Engineer: The target is the calponin-homology domain of human calmin, and the binder is a nanobody.

Target: RKAIKALLAWVQRKTRKYGVAVQDFAGSWRSGLAFLAVIKAIDPSLVDMKQALENSTRENLEKAFSIAQDALHIPRLLEPEDIMVDTPDEQSIMTYVAQFLERFP

Starting nanobody: QVQLQESGGGLVQAGGSLRLSCAASERIISSGFAGWYRQAPGKEREFVATITKSGSTGYADSVKGRFTISRDNAKNTVYLQMNSLKPEDTAVYYCAARQIIALALYRYWGQGTQVTVSS

This is the structural model for those sequences.
Amino acid sequence: RKAIKALLAWVQRKTRKYGVAVQDFAGSWRSGLAFLAVIKAIDPSLVDMKQALENSTRENLEKAFSIAQDALHIPRLLEPEDIMVDTPDEQSIMTYVAQFLERFP
Amino acid sequence: QVQLQESGGGLVQAGGSLRLSCAASERIISSGFAGWYRQAPGKEREFVATITKSGSTGYADSVKGRFTISRDNAKNTVYLQMNSLKPEDTAVYYCAARQIIALALYRYWGQGTQVTVSS
Repeated sequence: RKAIKALLAWVQRKTRKYGVAVQDFAGSWRSGLAFLAVIKAIDPSLVDMKQALENSTRENLEKAFSIAQDALHIPRLLEPEDIMVDTPDEQSIMTYVAQFLERFP
Repeated sequence: QVQLQESGGGLVQAGGSLRLSCAASERIISSGFAGWYRQAPGKEREFVATITKSGSTGYADSVKGRFTISRDNAKNTVYLQMNSLKPEDTAVYYCAARQIIALALYRYWGQGTQVTVSS
């Protein structure tokens, strides 16, 4: 629980200036924009948030996972299908997002 | 070697129904993500349906309202109920499962079951 609050606070700090509200590790991630915002906060050259708003959800998720693996060396633990559900799995999202905090505190 | 085994495919008339089953010899399905994909001749494998560890579901647009994914964790089995079948649903249907163990993703595929929908 303390770890959940710390991870959420970290994500909120990374995503705030891109206009992406993150309130949980489930529904807030369904659009793929939160993943891309975290990546952009780490390396602004990797993501175009304006283009992301025009892309489909599947495109955004695929880009996020590919960029994170290829450029940031974050293991690809999720597929777009895992997120494109009514309520994504919180533990799986937390496990994945924690890797970003681990490498880029 | 742990495998996913599909069953329930066959030949059916358009408008008909089939129920696919996929069972594993270990708790791969109950401990991870499970789903169905399909591949028609000359086409790439495409996503059909998925179910999360908590039971939340997702579907490809082409099957929404006609197909239903479900899971029985006690039997380590995932199902695909296919209603209102169309000739374009003709494909080999593959069961898939994914697990995250020790920060690695493990992927499992069945061998596939043929579904043929005649007009």

Where do they meet?

Analyst: Along a largely acidic stretch of helices and loops, from target Pro75 to Gln99. Numbering is sequential along each chain, not an antibody scheme. All structures and binding outcomes here are computed, not measured. Each mutant is compared with the template, the best design so far.

Engineer: Is predicted binding preserved, improved, or reduced following S56Y+A104V?

Analyst: Greatly reduced. In CDR2, Ser56 rests against target Val85 and Thr87 and hydrogen-bonds to the backbone of Asp86 and Thr87. CDR3's Ala104 only grazes target Leu77. Tyrosine may crowd the target loop, but the mutant has no reliable pose, and either mutation could be responsible.

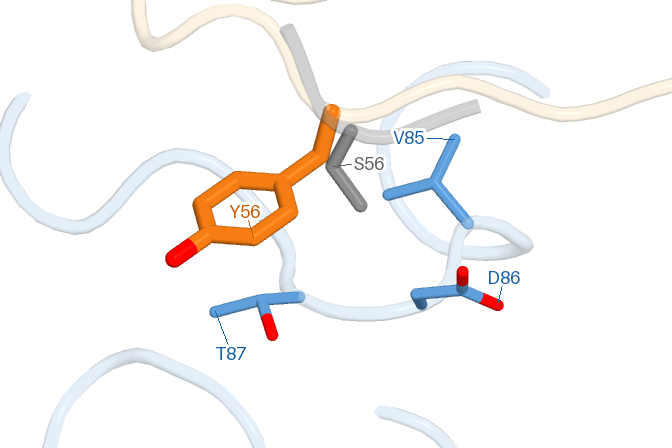
S56Y beside target Val85, Asp86 and Thr87, with the old side chain gray, the new one orange and target residues blue. Only one of the repeated predictions is pictured each time, with dashes for its possible hydrogen bonds; only those that persist from model to model count as bonds in the text.

Engineer: Should I expect G58T+L103Q to leave binding intact, or change it?

Analyst: Expect a large change for the worse. CDR2's Gly58 brushes target Met84 and Val85, while CDR3's Leu103 lies against target Gln99. Added bulk at 58 or lost hydrophobic packing at 103 might explain why no convincing complex emerges.

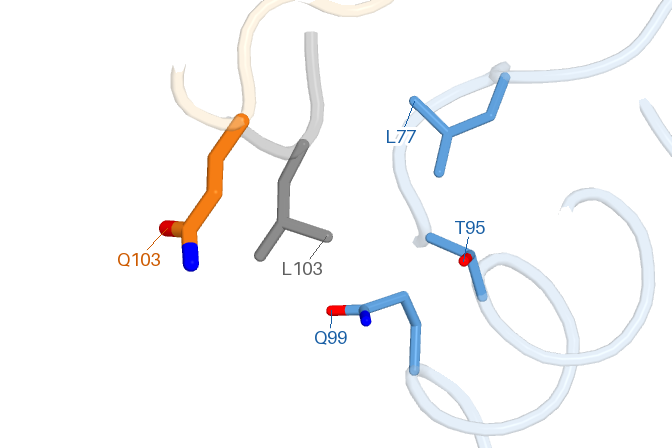
L103Q, laid onto the template's pose, near target Leu77, Thr95 and Gln99.

Engineer: Might S56R+G58R be expected to bind more poorly?

Analyst: Yes, far poorer binding is expected, with no dependable pose. Positive charge seems suited to an acidic site, but two arginines probably need more room than the small CDR2 residues they replace.

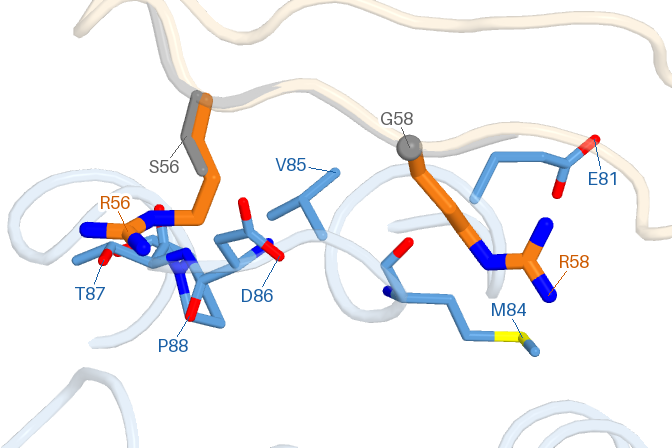
S56R+G58R, laid onto the template's pose, near target Glu81 and Met84 through Pro88.

Engineer: Does S56R+I100H preserve, improve, or reduce predicted binding?

Analyst: It reduces it sharply. The binder gives up Ser56's hydroxyl and swaps CDR3's Ile100, a hydrophobic partner for target Leu77, for a more polar ring. Either could hurt, and the new contacts are uncertain.

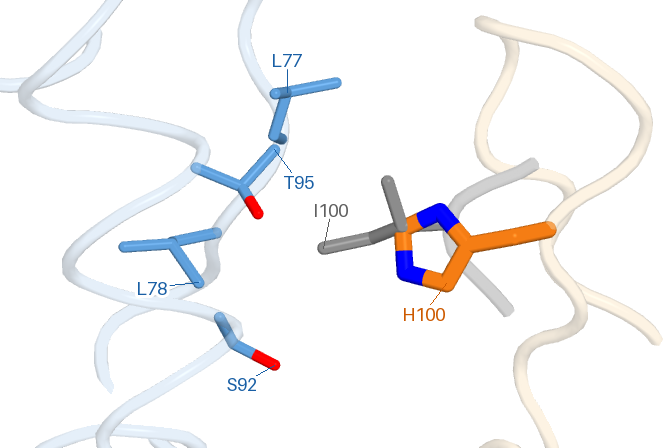
I100H, laid onto the template's pose, near target Leu77, Leu78, Ser92 and Thr95.

Engineer: Should I expect F33K+S56Y to change binding?

Analyst: Yes, much for the worse in the prediction. CDR1's Phe33 sits against target Asp82, Asp89 and Ser92. Lysine could in principle pair with those acids, but alongside Tyr56 it yields no credible pose, so its own effect is unknown.

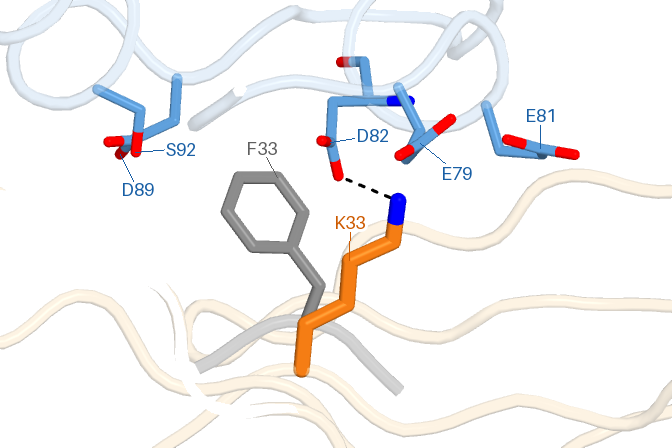
F33K among target Glu79, Glu81, Asp82, Asp89 and Ser92.

Engineer: Might T50Y+G58W be expected to bind more poorly?

Analyst: Yes, much poorer binding is predicted. CDR2's Thr50 contacts target Glu81, and binder Gly58 lies close to the target too. Two large aromatics may hold the surfaces apart, though the mutant cannot be placed reliably.

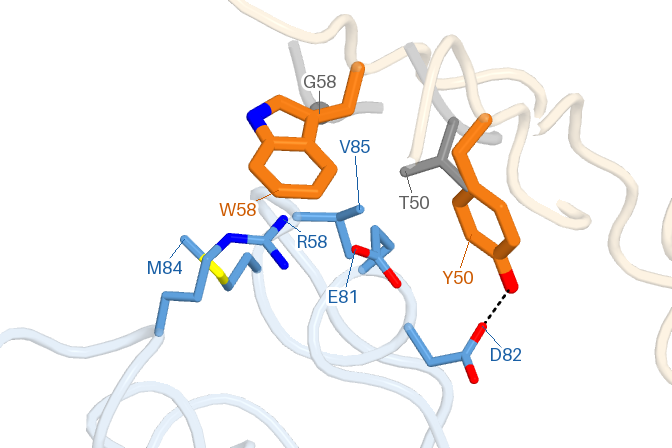
T50Y+G58W near target Arg58, Glu81, Asp82, Met84 and Val85.

Engineer: Is predicted binding preserved, improved, or reduced with G58S alone?

Analyst: Greatly reduced. Even a small side chain facing target Met84 and Val85 leaves no trustworthy pose. Glycine's light contact may mean there is room for nothing more, or the binder may need its backbone flexibility.

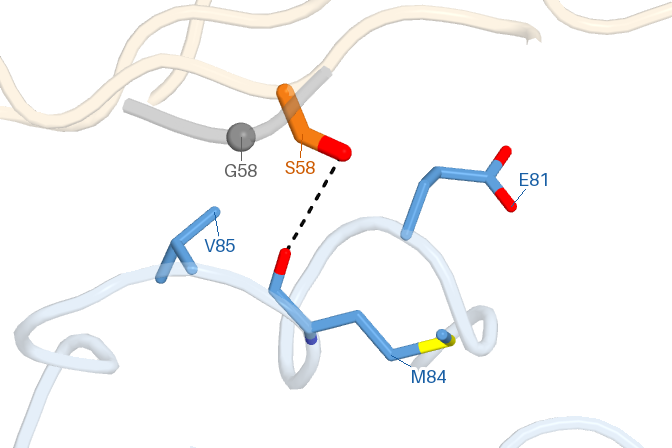
G58S beside target Glu81, Met84 and Val85.

Engineer: Should I expect F33L+S56V to leave binding intact?

Analyst: No, expect it to be far worse. Leucine removes the binder's ring at 33, and valine cannot make Ser56's side-chain hydrogen bonds to the target backbone. Their effects cannot be separated, and the pose is unresolved.

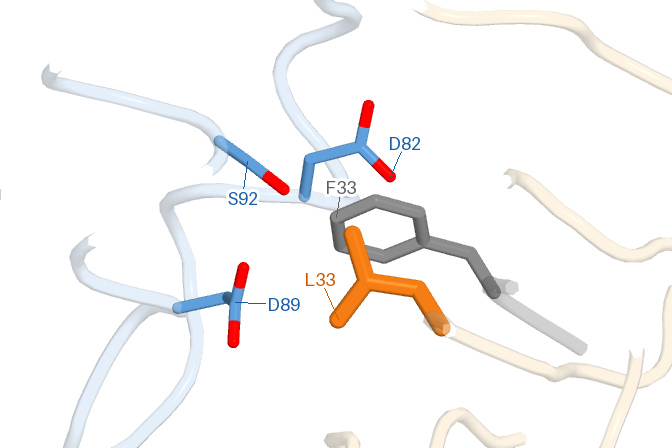
F33L beside target Asp82, Asp89 and Ser92.

Engineer: Might F33H be expected to bind more poorly?

Analyst: Yes, poorer binding is expected. Histidine stays against target Asp89 and hydrogen-bonds to Ser92, but loses phenylalanine's contact with Asp82. The new bond apparently does not repay the lost packing.

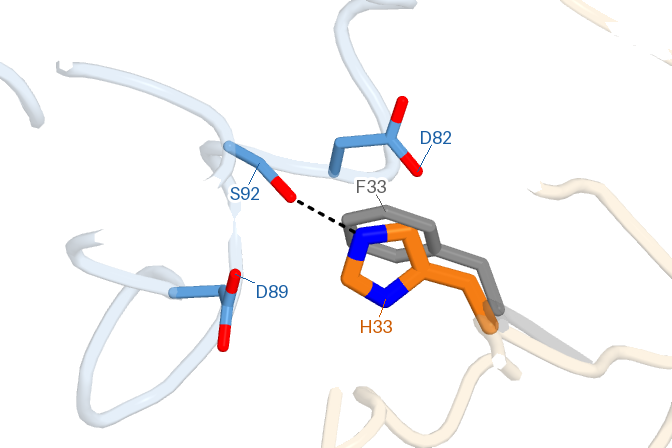
F33H beside target Asp82, Asp89 and Ser92.

Engineer: Does S56D+L103F preserve, improve, or reduce predicted binding?

Analyst: It reduces it severely. Aspartate would bring negative charge near target Asp86, and phenylalanine more bulk against target Gln99. Repulsion and crowding are plausible, but there is no firm pose to confirm either.

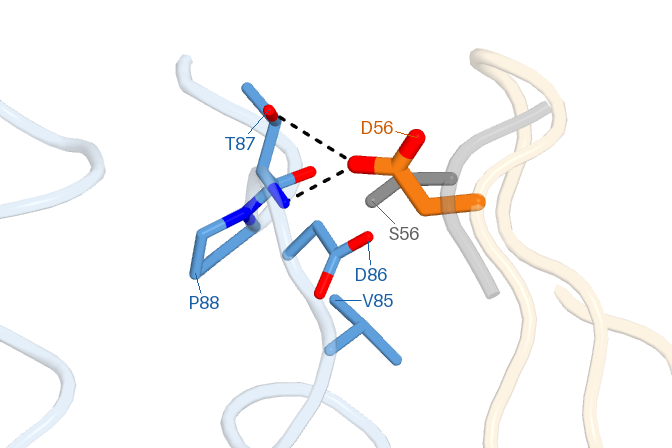
S56D near target Val85, Asp86, Thr87 and Pro88.

Engineer: Should I expect G58Y to leave binding intact, or change it?

Analyst: Expect a steep decline, with no clear binding mode. Both small and large replacements now fare badly alone, suggesting that the spot facing target Met84 and Val85 needs glycine itself.

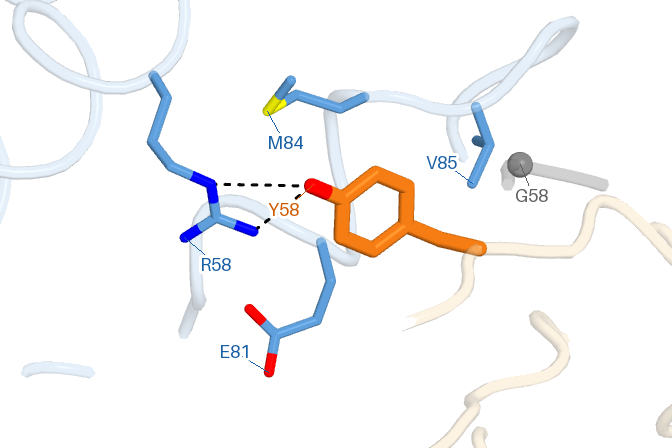
G58Y near target Arg58, Glu81, Met84 and Val85.

Engineer: Might K53E+G58V be expected to bind more poorly?

Analyst: Yes, far more poorly in the prediction. CDR2's Lys53 forms a salt bridge with target Asp89, which glutamate should repel. However, losing binder Gly58 could by itself account for the unsettled pose.

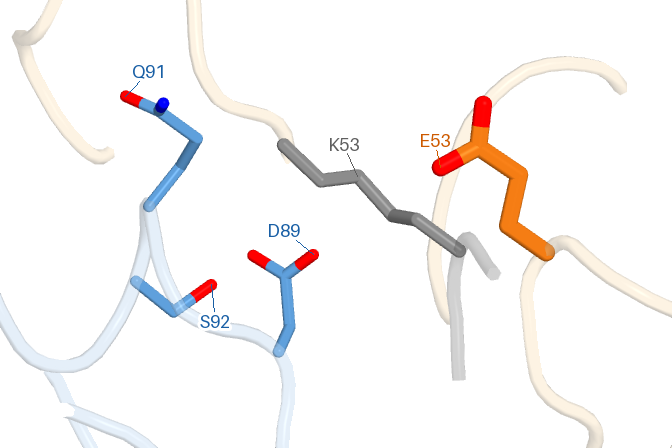
K53E near target Asp89, Gln91 and Ser92.

Engineer: Is predicted binding preserved, improved, or reduced following T52S?

Analyst: Reduced. CDR2's Thr52 packs against target Val85, whereas serine merely skims Thr87. Binder Ser56 also loses its bond to the target's Asp86 backbone, so threonine's methyl group probably helps seat the loop.

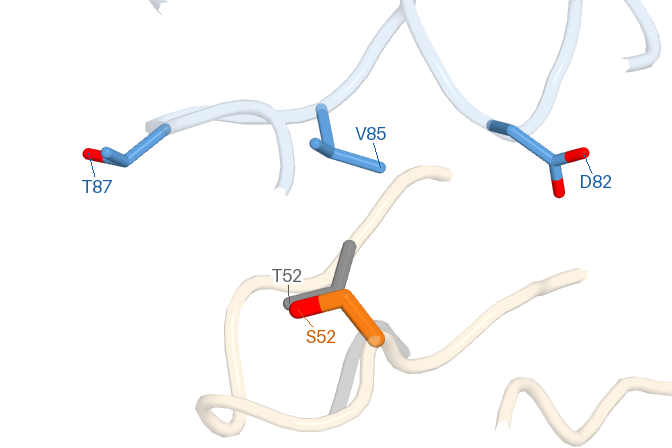
T52S near target Asp82, Val85 and Thr87.

Engineer: Should I expect K53R to leave binding intact, or change it?

Analyst: Expect a change for the better. Arginine keeps the salt bridge with target Asp89 and also packs against it, plausibly because its flat guanidinium group offers more surface than lysine's amine. This mutant becomes the template.

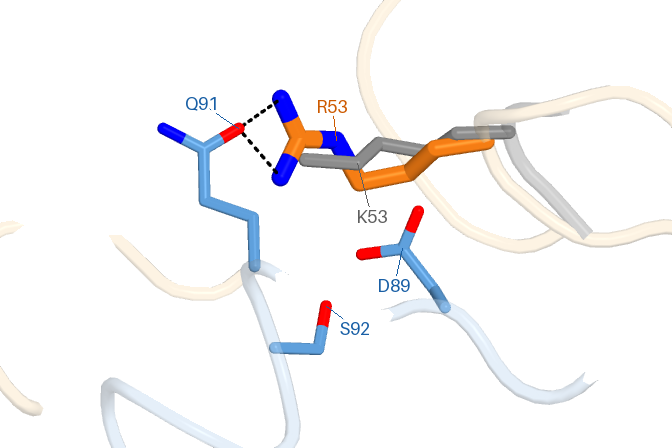
K53R near target Asp89, Gln91 and Ser92.

Engineer: Might S56G+A104R be expected to bind more poorly?

Analyst: No; it is predicted to bind better. Gly56 gives up serine's hydrogen bonds, and binder Phe33 loses contact with target Asp89. In exchange, binder Ser54 hydrogen-bonds to Asp89, and the backbone of binder Thr57 gains a bond to target Asp86. Arg104, like alanine, only grazes target Leu77. Glycine may let CDR2 settle, or arginine may complement the site's charge. Both mutations enter the template.

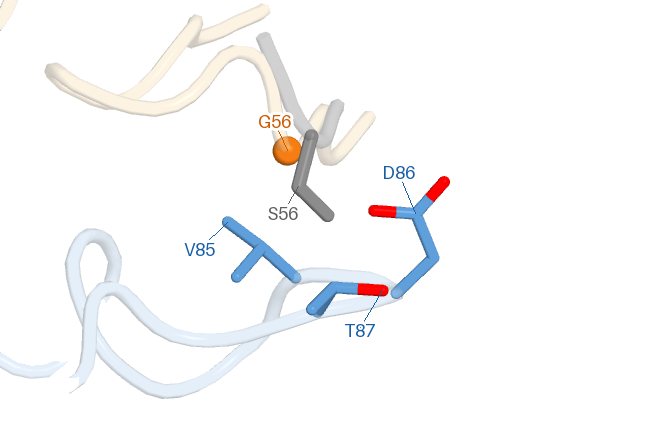
S56G beside target Val85, Asp86 and Thr87.

Engineer: Does L103I preserve, improve, or reduce predicted binding?

Analyst: It roughly preserves it. Isoleucine meets target Gln99 as leucine does, so this contact seems tolerant of different branching. The template keeps leucine.

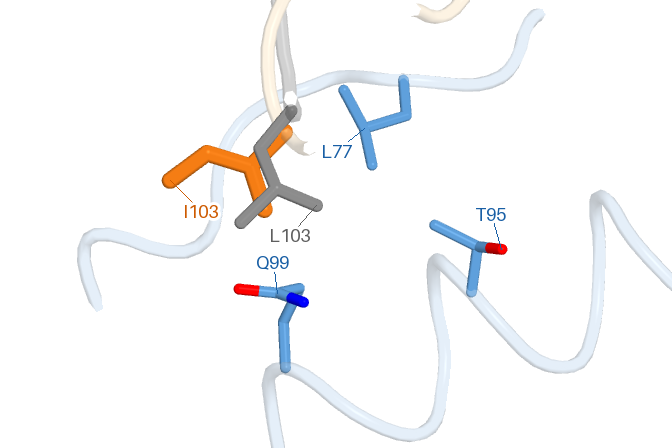
L103I near target Leu77, Thr95 and Gln99.

Engineer: Should I expect F33S+G56S to change binding?

Analyst: Yes, the predicted change is for the worse. Binder Ser33 hydrogen-bonds to target Asp82, replacing the ring's packing against Asp82 and Ser92. Ser56 regains its bonds to the target backbone, and CDR3's Arg107 adds packing against target Glu79. But binder Thr57 loses its extra bond to Asp86, which may signal a poorer CDR2 fit.

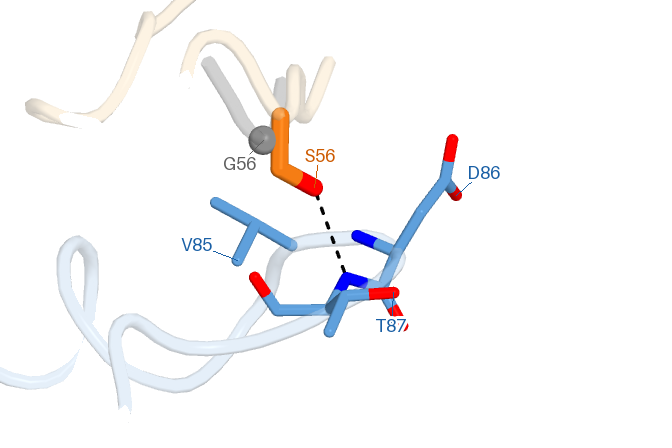
G56S beside target Val85, Asp86 and Thr87.

Engineer: Might G56K be expected to bind more poorly?

Analyst: Yes, far poorer binding is expected. Lysine leans on target Thr87, but binder Ser54 loses its bond to target Asp89, and binder Thr57 its extra bond to Asp86. A long side chain here seems to displace its neighbours.

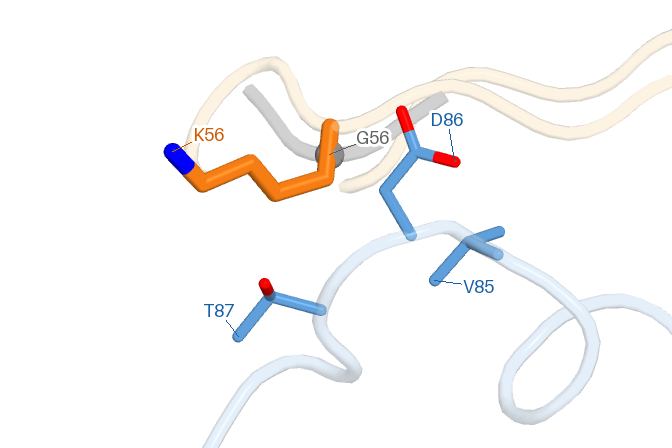
G56K beside target Val85, Asp86 and Thr87.

Engineer: Is predicted binding preserved, improved, or reduced following F33S+Y106L?

Analyst: Improved, and both mutations are kept. Binder Ser33 again hydrogen-bonds to target Asp82, and a hydroxyl may suit that acid. CDR3's position 106 has no lasting target contact before or after, so contacts cannot explain its part. Neither mutation is isolated, but the result suggests G56S drove the earlier decline of F33S+G56S.

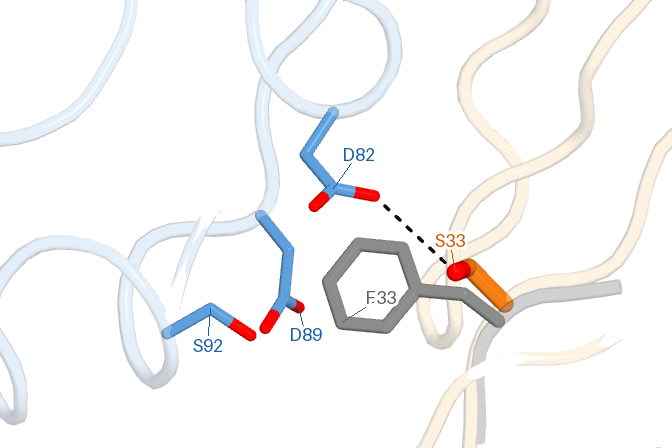
F33S beside target Asp82, Asp89 and Ser92.

Engineer: Which design is best overall?

Analyst: F33S+K53R+S56G+A104R+Y106L, which has a confidently modelled interface and is predicted to bind far better than the start.

Final nanobody: QVQLQESGGGLVQAGGSLRLSCAASERIISSGSAGWYRQAPGKEREFVATITRSGGTGYADSVKGRFTISRDNAKNTVYLQMNSLKPEDTAVYYCAARQIIALRLLRYWGQGTQVTVSS

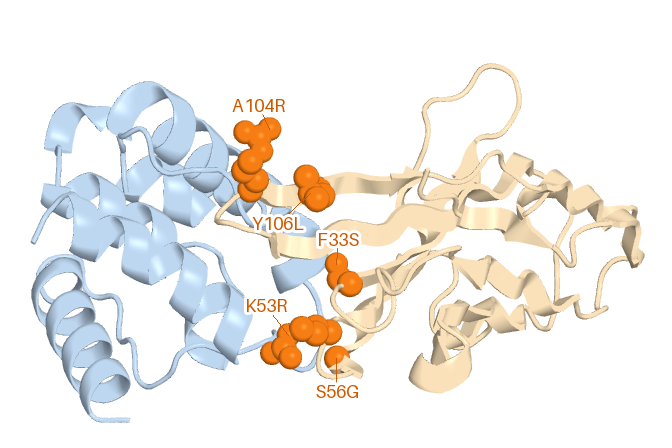
The final complex, with the target pale blue, the binder pale orange and side chains that differ from the start as orange spheres.

Engineer: What does this target want from a binder?

Analyst: The predictions favor a compact CDR2 against the target's Met84 to Asp89 loop, with glycine at binder positions 56 and 58. Thr52 packs against target Val85, Thr57's backbone bonds to Asp86, and Ser54 bonds to Asp89. Arg53 forms a salt bridge with Asp89 and, in the final complex, also hydrogen-bonds to target Gln91.

Elsewhere they favor polar or basic partners for the acids: binder Ser33, alongside Leu106 in the final design, meets target Asp82, and binder Arg98 and Arg107 bridge to Asp82 and Glu79 respectively. Hydrophobic side chains supply packing, with binder Ile100 and Leu105 on target Leu77, leucine or isoleucine at 103 on Gln99, and framework Phe47 on Glu81. Positions 47, 98, 105 and 107 are never varied, so their roles rest on contacts alone.

The predictions disfavor replacing Gly58, adding bulk at 56, trimming Thr52 to serine and putting histidine at 33. Positive charge appears useful on this acidic surface only where there is room for it.